Scientist: The target is a bacterial DUF1993 domain-containing protein: MLAGIIKHFDSRLNTLSQLLDQAASHFGNDDCLNLRLIDDMATLATQINFTCAQPQKLVQWLSGKDISGQDAEVVTSLAAAQDLISQTRKELTDVDSNTTSIPANKHLEFGSTLYADLSGEDYINDFLIPNFYFHFVTAYDILRANGVQIGKASYMAHLMDRVKETGK

The starting minibinder is: GNRRLTRAEHRQLVAEAVDFAHRNGLLDENELRMLIADHIKSHLPDLAADVYRKAKRDAVASFHRRYGRF

The two are predicted to dock like this:
């Protein structure tokens, strides 16, 4: 259901915003945006941009647009990263899930020689969501590996207000 | 930065940026451009601005010739 997918992405983007607040407190500057988990993976800045790109692709596709034609730059400050997250969350929550339907199909091209034809449901569940988490978890891991005091509860922040003590 | 590149160094940088972008796969045009910039800036941060812009442009074009729709 579209409303559930929008809430899913929005809540996890809120968590990413909270992780970046902790990064700002820990580092005190924007240099962390240049960190990588390993040499041949993208920087934290790029991981943040690609995390936001998946819900952005959803919104664009729901509006009847192809993904092409948006010209985004990699964030160069944690403040710009927070602005990107906030804008992405607004675009998501502005979708009227009562009047918007999921398109039946998505054609994906990976260069000139490879393609995939997916149902709209499979585009969301098998491409957008896995790709979102690939980049989101990578961003979390870069921060954790570099000393930010975050853990699994930080990553699961969307659930923590529902955690209760036994017998209370 | 003020660093300039020989013709051979330029070709090597372009090839490496294309490989980097390809390994990070499943790219639209904006993601391709971001990955190429990510590689070039992170590994050679002292390039002169005109050298950087040429390297980025040539890497995007090279990616499209090898893997792209153009």
């Amino acid at each position: 259901m579209l409303a559930g997918i929008i809430k899913h992405f929005d809540s996890r983007l809120n968590t990413l915003s909270q992780l970046l607040d902790q990064a700002a407190s820990h580092f005190g500057n924007d240099d962390c945006l240049n960190l990588r988990l390993i040499d041949d993976m993208a920087t934290l800045a790029t991981q943040i941009n690609f995390t936001c790109a998946q819900p952005q692709k959803l919104v664009q596709w729901l509006s009847g647009k192809d993904i092409s034609g948006q010209d985004a730059e990699v964030v160069t400050s944690l403040a710009a990263a927070q602005d990107l997250i906030s804008q992405t969350r607004k675009e998501l929550t502005d979708v009227d899930s009562n009047t918007t339907s999921i398109p039946a199909n998505k054609h994906l091209e990976f260069g000139s020689t490879l393609y995939a034809d997916l149902s709209g449901e499979d585009y969301i569940n098998d491409f957008l969501i896995p790709n979102f988490y690939f980049h989101f978890v990578t961003a979390y891991d870069i921060l954790r590996a570099n000393g930010v005091q975050i853990g699994k509860a930080s990553y699961m922040a969307h659930l923590m207000d529902r955690v209760k003590e036994t017998g209370k | 930065g003020n660093r300039r590149l020989t013709r051979a160094e330029h070709r090597q940088l372009v090839a490496e940026a294309v490989d980097f972008a390809h390994r990070n796969g499943l790219l639209d045009e904006n993601e391709l451009r971001m990955l190429i910039a990510d590689h070039i800036k992170s590994h050679l941060p002292d390039l002169a601005a005109d050298v950087y812009r040429k390297a980025k442009r040539d890497a995007v074009a090279s990616f499209h010739r090898r893997y792209g729709r153009f």

Colleague: All the structures and binding effects here are computed, not measured.

Scientist: With the starting design as the template, what does R69K do?

Colleague: It is predicted to impair binding. The binder's loop residue R69 only grazes target G111 and S112, yet the lysine variant cannot be placed reliably. Such light contact doesn't explain the loss.

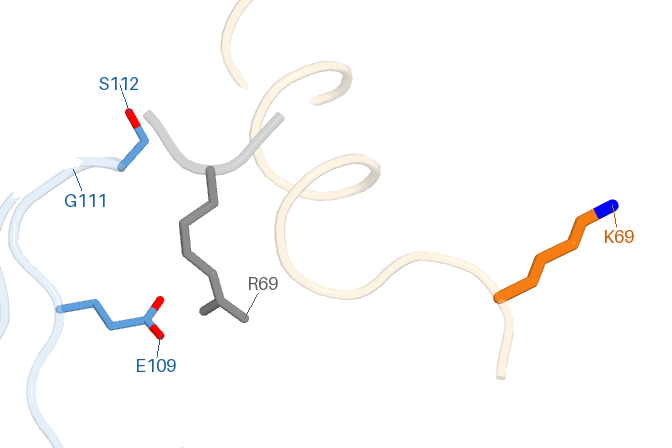
R69K, overlaid on the earlier pose near target E109, G111 and S112, with the old side chain gray, the new one orange and target residues blue. Each close-up shows one of several predicted models, with close polar atoms joined by dashes; the discussion ignores those that don't recur across predictions.

Scientist: What about F20M with E31F?

Colleague: That variant is expected to be a weaker binder. In the template, F20 in helix 1 rests against target D40 and M41, while E31 in helix 2 touches target F50 and forms a salt bridge with K57. The edits remove a ring and a charge, but the resulting pose is uncertain and either could be responsible.

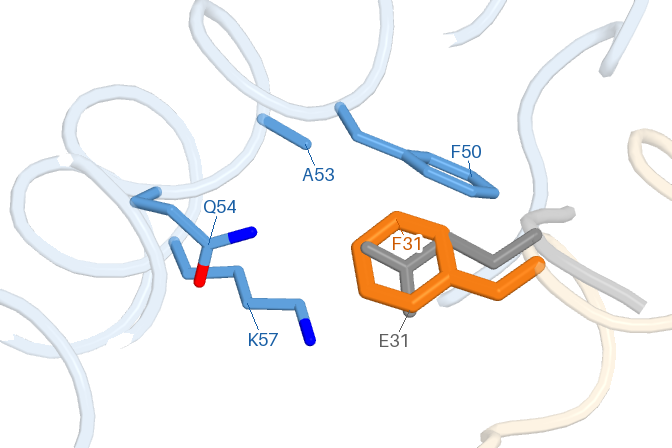
E31F beside target F50, A53, Q54 and K57.

Scientist: And N24D with M34P?

Colleague: The pair is predicted to be harmless, though no improvement, so the template stays. Position 24 loses its hydrogen bond to the target's D40 backbone. M34 lies against target N49, F50 and A72 through V74, whereas proline keeps only F50. The E31 salt bridge also goes, but new contacts from binder L27, D28 and N30 may compensate.

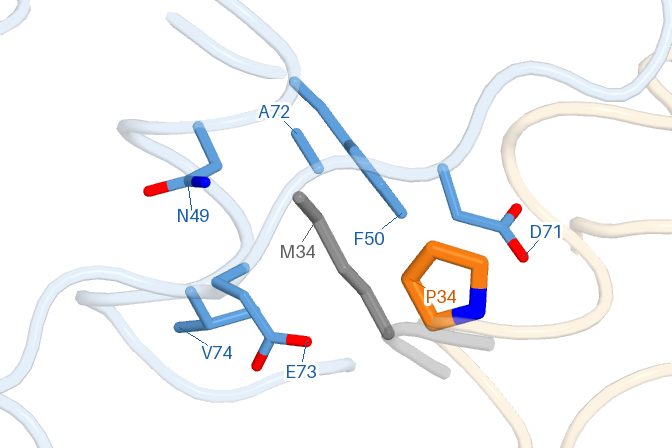
M34P beside target N49, F50 and D71 through V74.

Scientist: How do R23H and A61L fare?

Colleague: They are predicted to improve binding, and both enter the template. H23 in helix 1 still leans on target D40, without arginine's salt bridge. Position 61 in helix 3 makes no lasting target contact either way, so the contacts leave this gain unexplained.

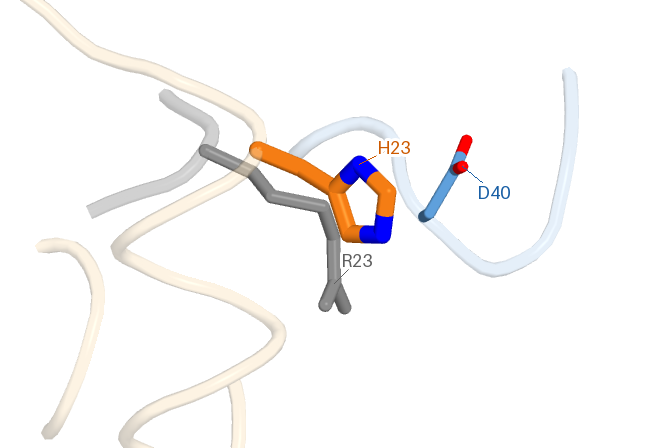
R23H beside target D40.

Scientist: What does N24Q do?

Colleague: This variant is predicted to bind more tightly and becomes the template. Binder N24 by now only brushes target D40, while glutamine hydrogen-bonds to its backbone. The extra methylene probably gives the amide the reach it needs.

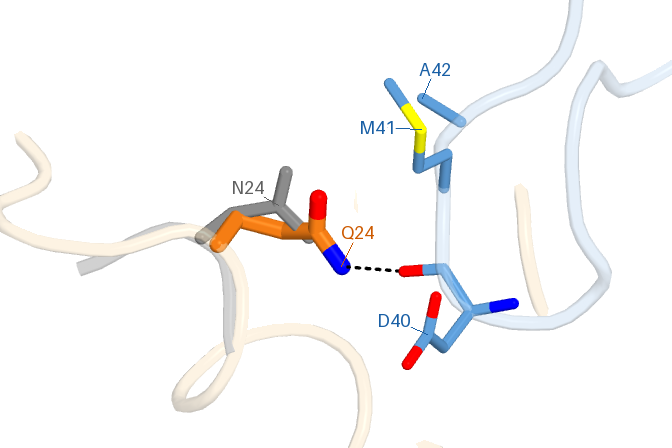
N24Q beside target D40, M41 and A42.

Scientist: Suppose we combine Q24N, E31W and Y52L.

Colleague: That is expected to be a much weaker binder, with no trustworthy pose. The edits shorten the amide reaching target D40, replace the partner of target K57 with a bulky ring, and remove the helix 3 hydroxyl that bonds to target E73. Any of these could contribute.

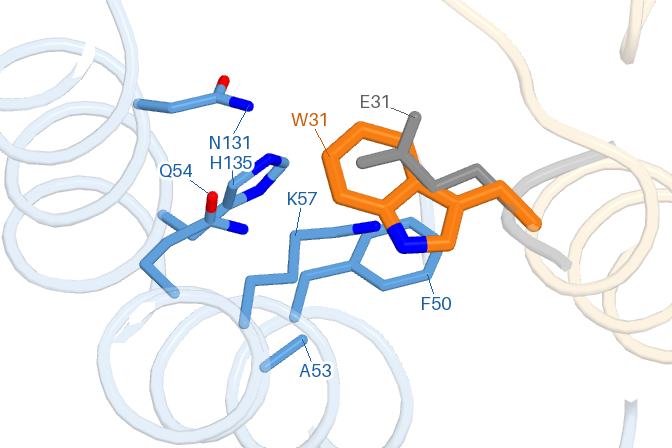
E31W among target F50, A53, Q54, K57, N131 and H135.

Scientist: What about M34L, D38G and L44Y?

Colleague: Together they are predicted to be helpful, and all are carried forward. L34 keeps target N49, F50 and A72 but loses V74. Glycine gives up D38's salt bridge to target R36 and hydrogen bonds to T43 and T46, while Y44 stays off the interface. Binder E31, R33 and K41 gain contacts with target N131, G69 and V74, respectively. Perhaps helix 2 settles differently, but no single edit can take the credit.

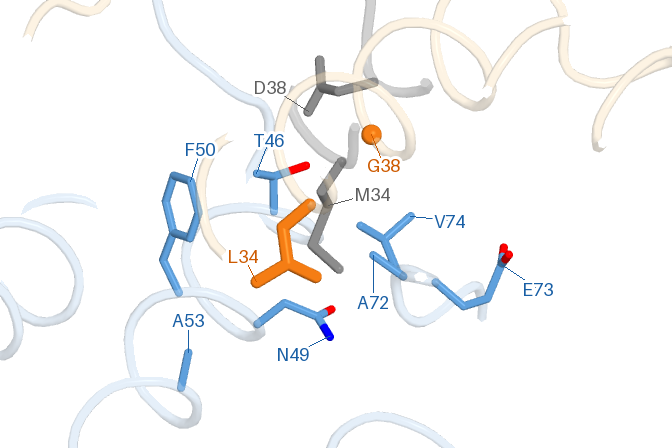
M34L and D38G near target T46, N49, F50, A53 and A72 through V74.

Scientist: And L34E with H64L?

Colleague: These are predicted to impair binding severely, leaving the pose unresolved. Binder L34 sits against target N49, F50 and A72, a largely nonpolar patch where burying a carboxylate should be costly. That makes L34E the likelier cause, since H64 has no regular target partner, though the edits aren't tested separately.

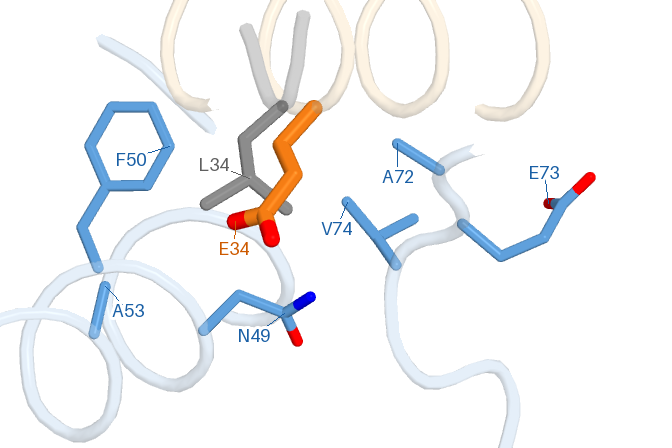
L34E beside target N49, F50, A53 and A72 through V74.

Scientist: What happens with H23N, E31I and K41T?

Colleague: The variant is predicted to bind far more weakly. N23 loses the hydrogen bond that histidine now makes with target D40. I31 keeps target F50 but drops the polar links to Q54, N131 and K57. T41 in helix 2 retains target V74 but not T76. These losses may add up.

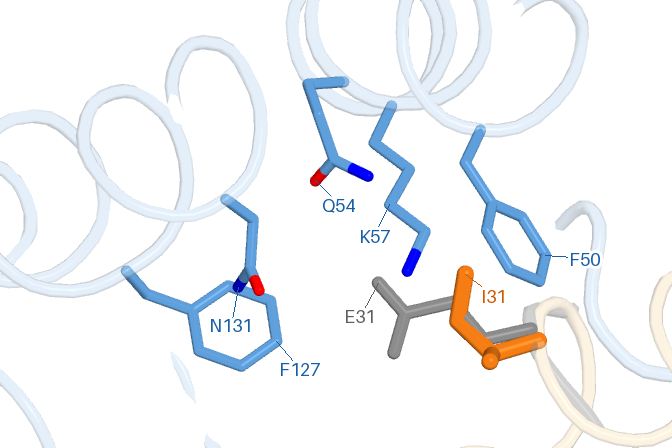
E31I among target F50, Q54, K57, F127 and N131.

Scientist: How about D28I, K41E and Y52E?

Colleague: That combination is predicted to be very harmful, and its placement is unreliable. Isoleucine cannot replace the salt bridge from binder D28 to target K57. In the template, K41 touches target V74 and T76, and Y52 bonds to target E73, so two glutamates near that acidic residue might be repelled.

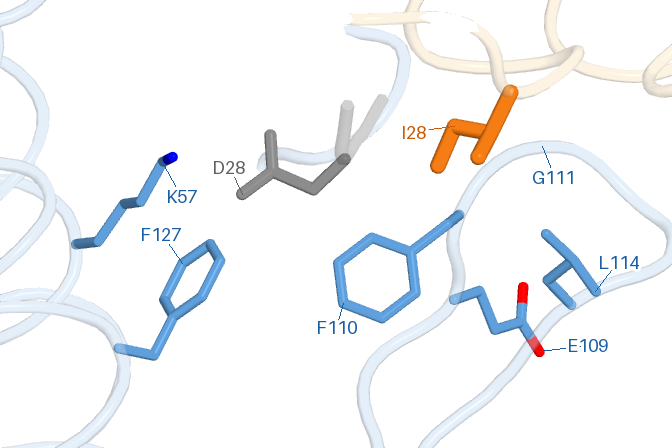
D28I, overlaid on the earlier pose near target K57, E109 through G111, L114 and F127.

Scientist: What do F20Y and L34M do?

Colleague: They give what is expected to be a much weaker binder. Y20 trades phenylalanine's fit against target D40, M41 and A42 for a hydrogen bond to the A42 backbone, and M34 swaps target A72 for A53. The hydroxyl may displace the ring, but the methionine could matter too.

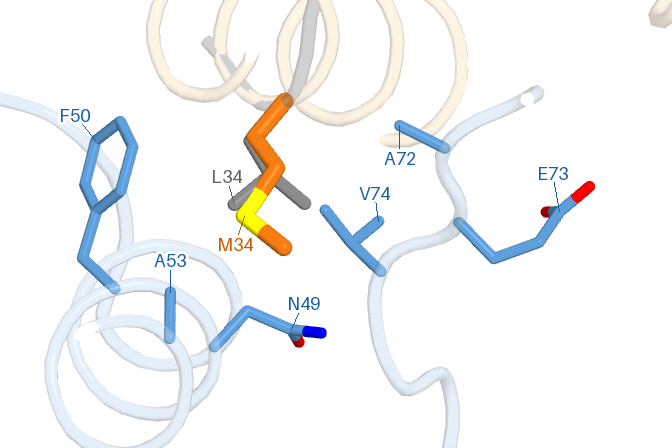
L34M beside target N49, F50, A53 and A72 through V74.

Scientist: And L26F with R69K?

Colleague: Predicted binding is essentially unchanged, so neither is kept. Binder L26, in a loop, nestles against target F110, which phenylalanine merely skims. Position 69 grazes target S112 with either side chain, so the earlier cost of R69K seems to depend on context.

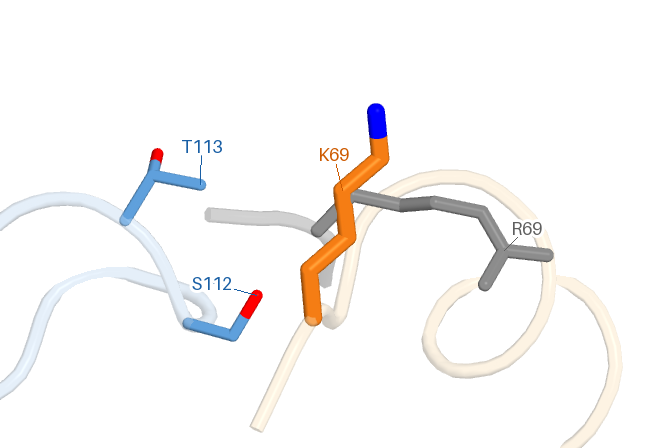
R69K beside target S112 and T113.

Scientist: What about E31Q with H64K?

Colleague: They are predicted to be harmless, but bring no gain and aren't adopted. Q31 keeps target F50 while losing the bonds to Q54, N131 and K57, and K64 stays clear of the target. Glutamate's polar contacts therefore look dispensable.

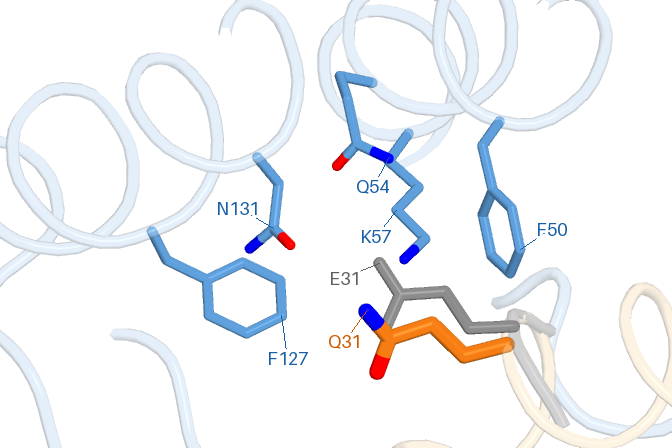
E31Q among target F50, Q54, K57, F127 and N131.

Scientist: How do E31A and K41R fare?

Colleague: This variant is expected to be a stronger binder and becomes the template. A31 still touches target F50, and although its polar links are gone, binder N30 now hydrogen-bonds to target K57. R41 keeps target V74 and T76 and adds a salt bridge to E73, plausibly through its longer reach. Either edit, or both, may supply the gain.

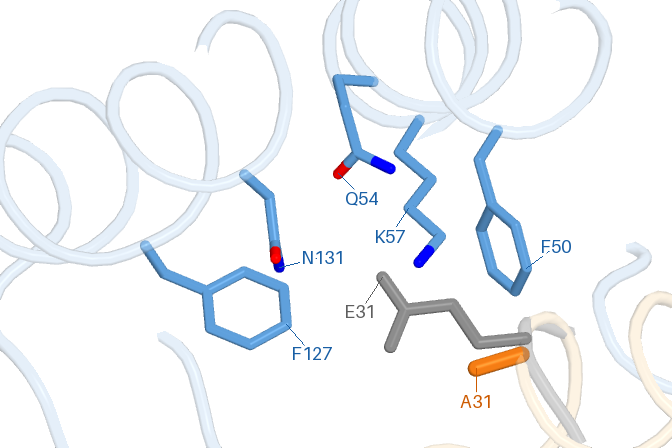
E31A among target F50, Q54, K57, F127 and N131.

Scientist: What about R3E, L26P and A49P?

Colleague: They are predicted to leave binding about where it is, and the template stands. P26 keeps target F110 and adds L114, so a compact nonpolar ring seems tolerated in this loop. Binder positions 3 and 49 lie off the interface before and after.

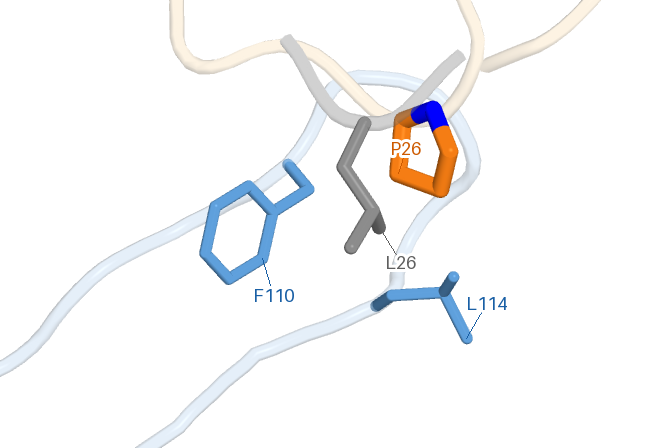
L26P beside target F110 and L114.

Scientist: And F20I?

Colleague: It is predicted to bind more weakly and is dropped. Isoleucine loses the ring's contacts with target D40, M41 and A42, and the bond from binder N30 to target K57 disappears too. A shorter, branched side chain probably cannot cover that loop.

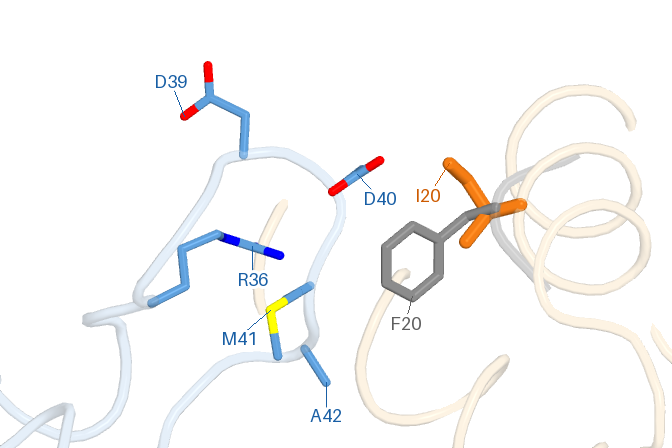
F20I near target R36 and D39 through A42.

Scientist: Which design comes out best overall?

Colleague: The one carrying R23H, N24Q, E31A, M34L, D38G, K41R, L44Y and A61L. It is predicted to bind far more tightly than the starting design, with a confidently modelled interface: GNRRLTRAEHRQLVAEAVDFAHHQGLLDENALRLLIAGHIRSHYPDLAADVYRKAKRDAVLSFHRRYGRF

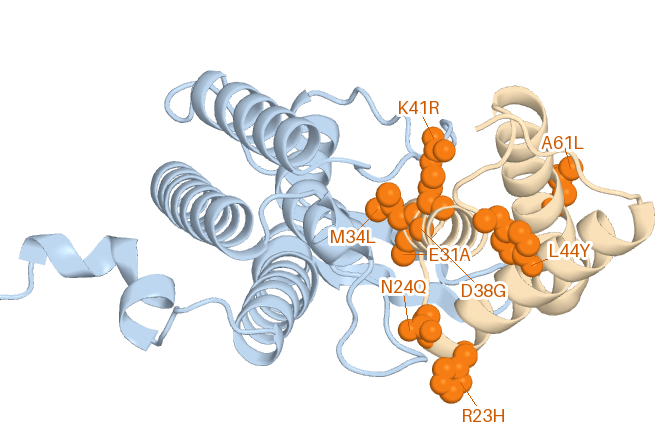
The final complex, with the target pale blue, the binder pale orange and the changed side chains as orange spheres.

Scientist: So what does this target want from a binder?

Colleague: Against the target's D40 to A42 loop, the predictions favor phenylalanine at binder position 20 and glutamine at 24, each supported by a single-edit comparison, with H23 bonding alongside. Over target F50 they favor a nonpolar face of A31, L34 and L35, while L26 covers target F110. Polar partners surround this face: binder D28 and N30 meet target K57, and binder R41, Y52 and K56 meet target E73.

The predictions argue against isoleucine at 20. More tentatively, since these edits come in groups, they disfavor tyrosine or methionine at 20, bulky hydrophobic residues at 31, acids at 34, 41 or 52, and losing the charge at 28.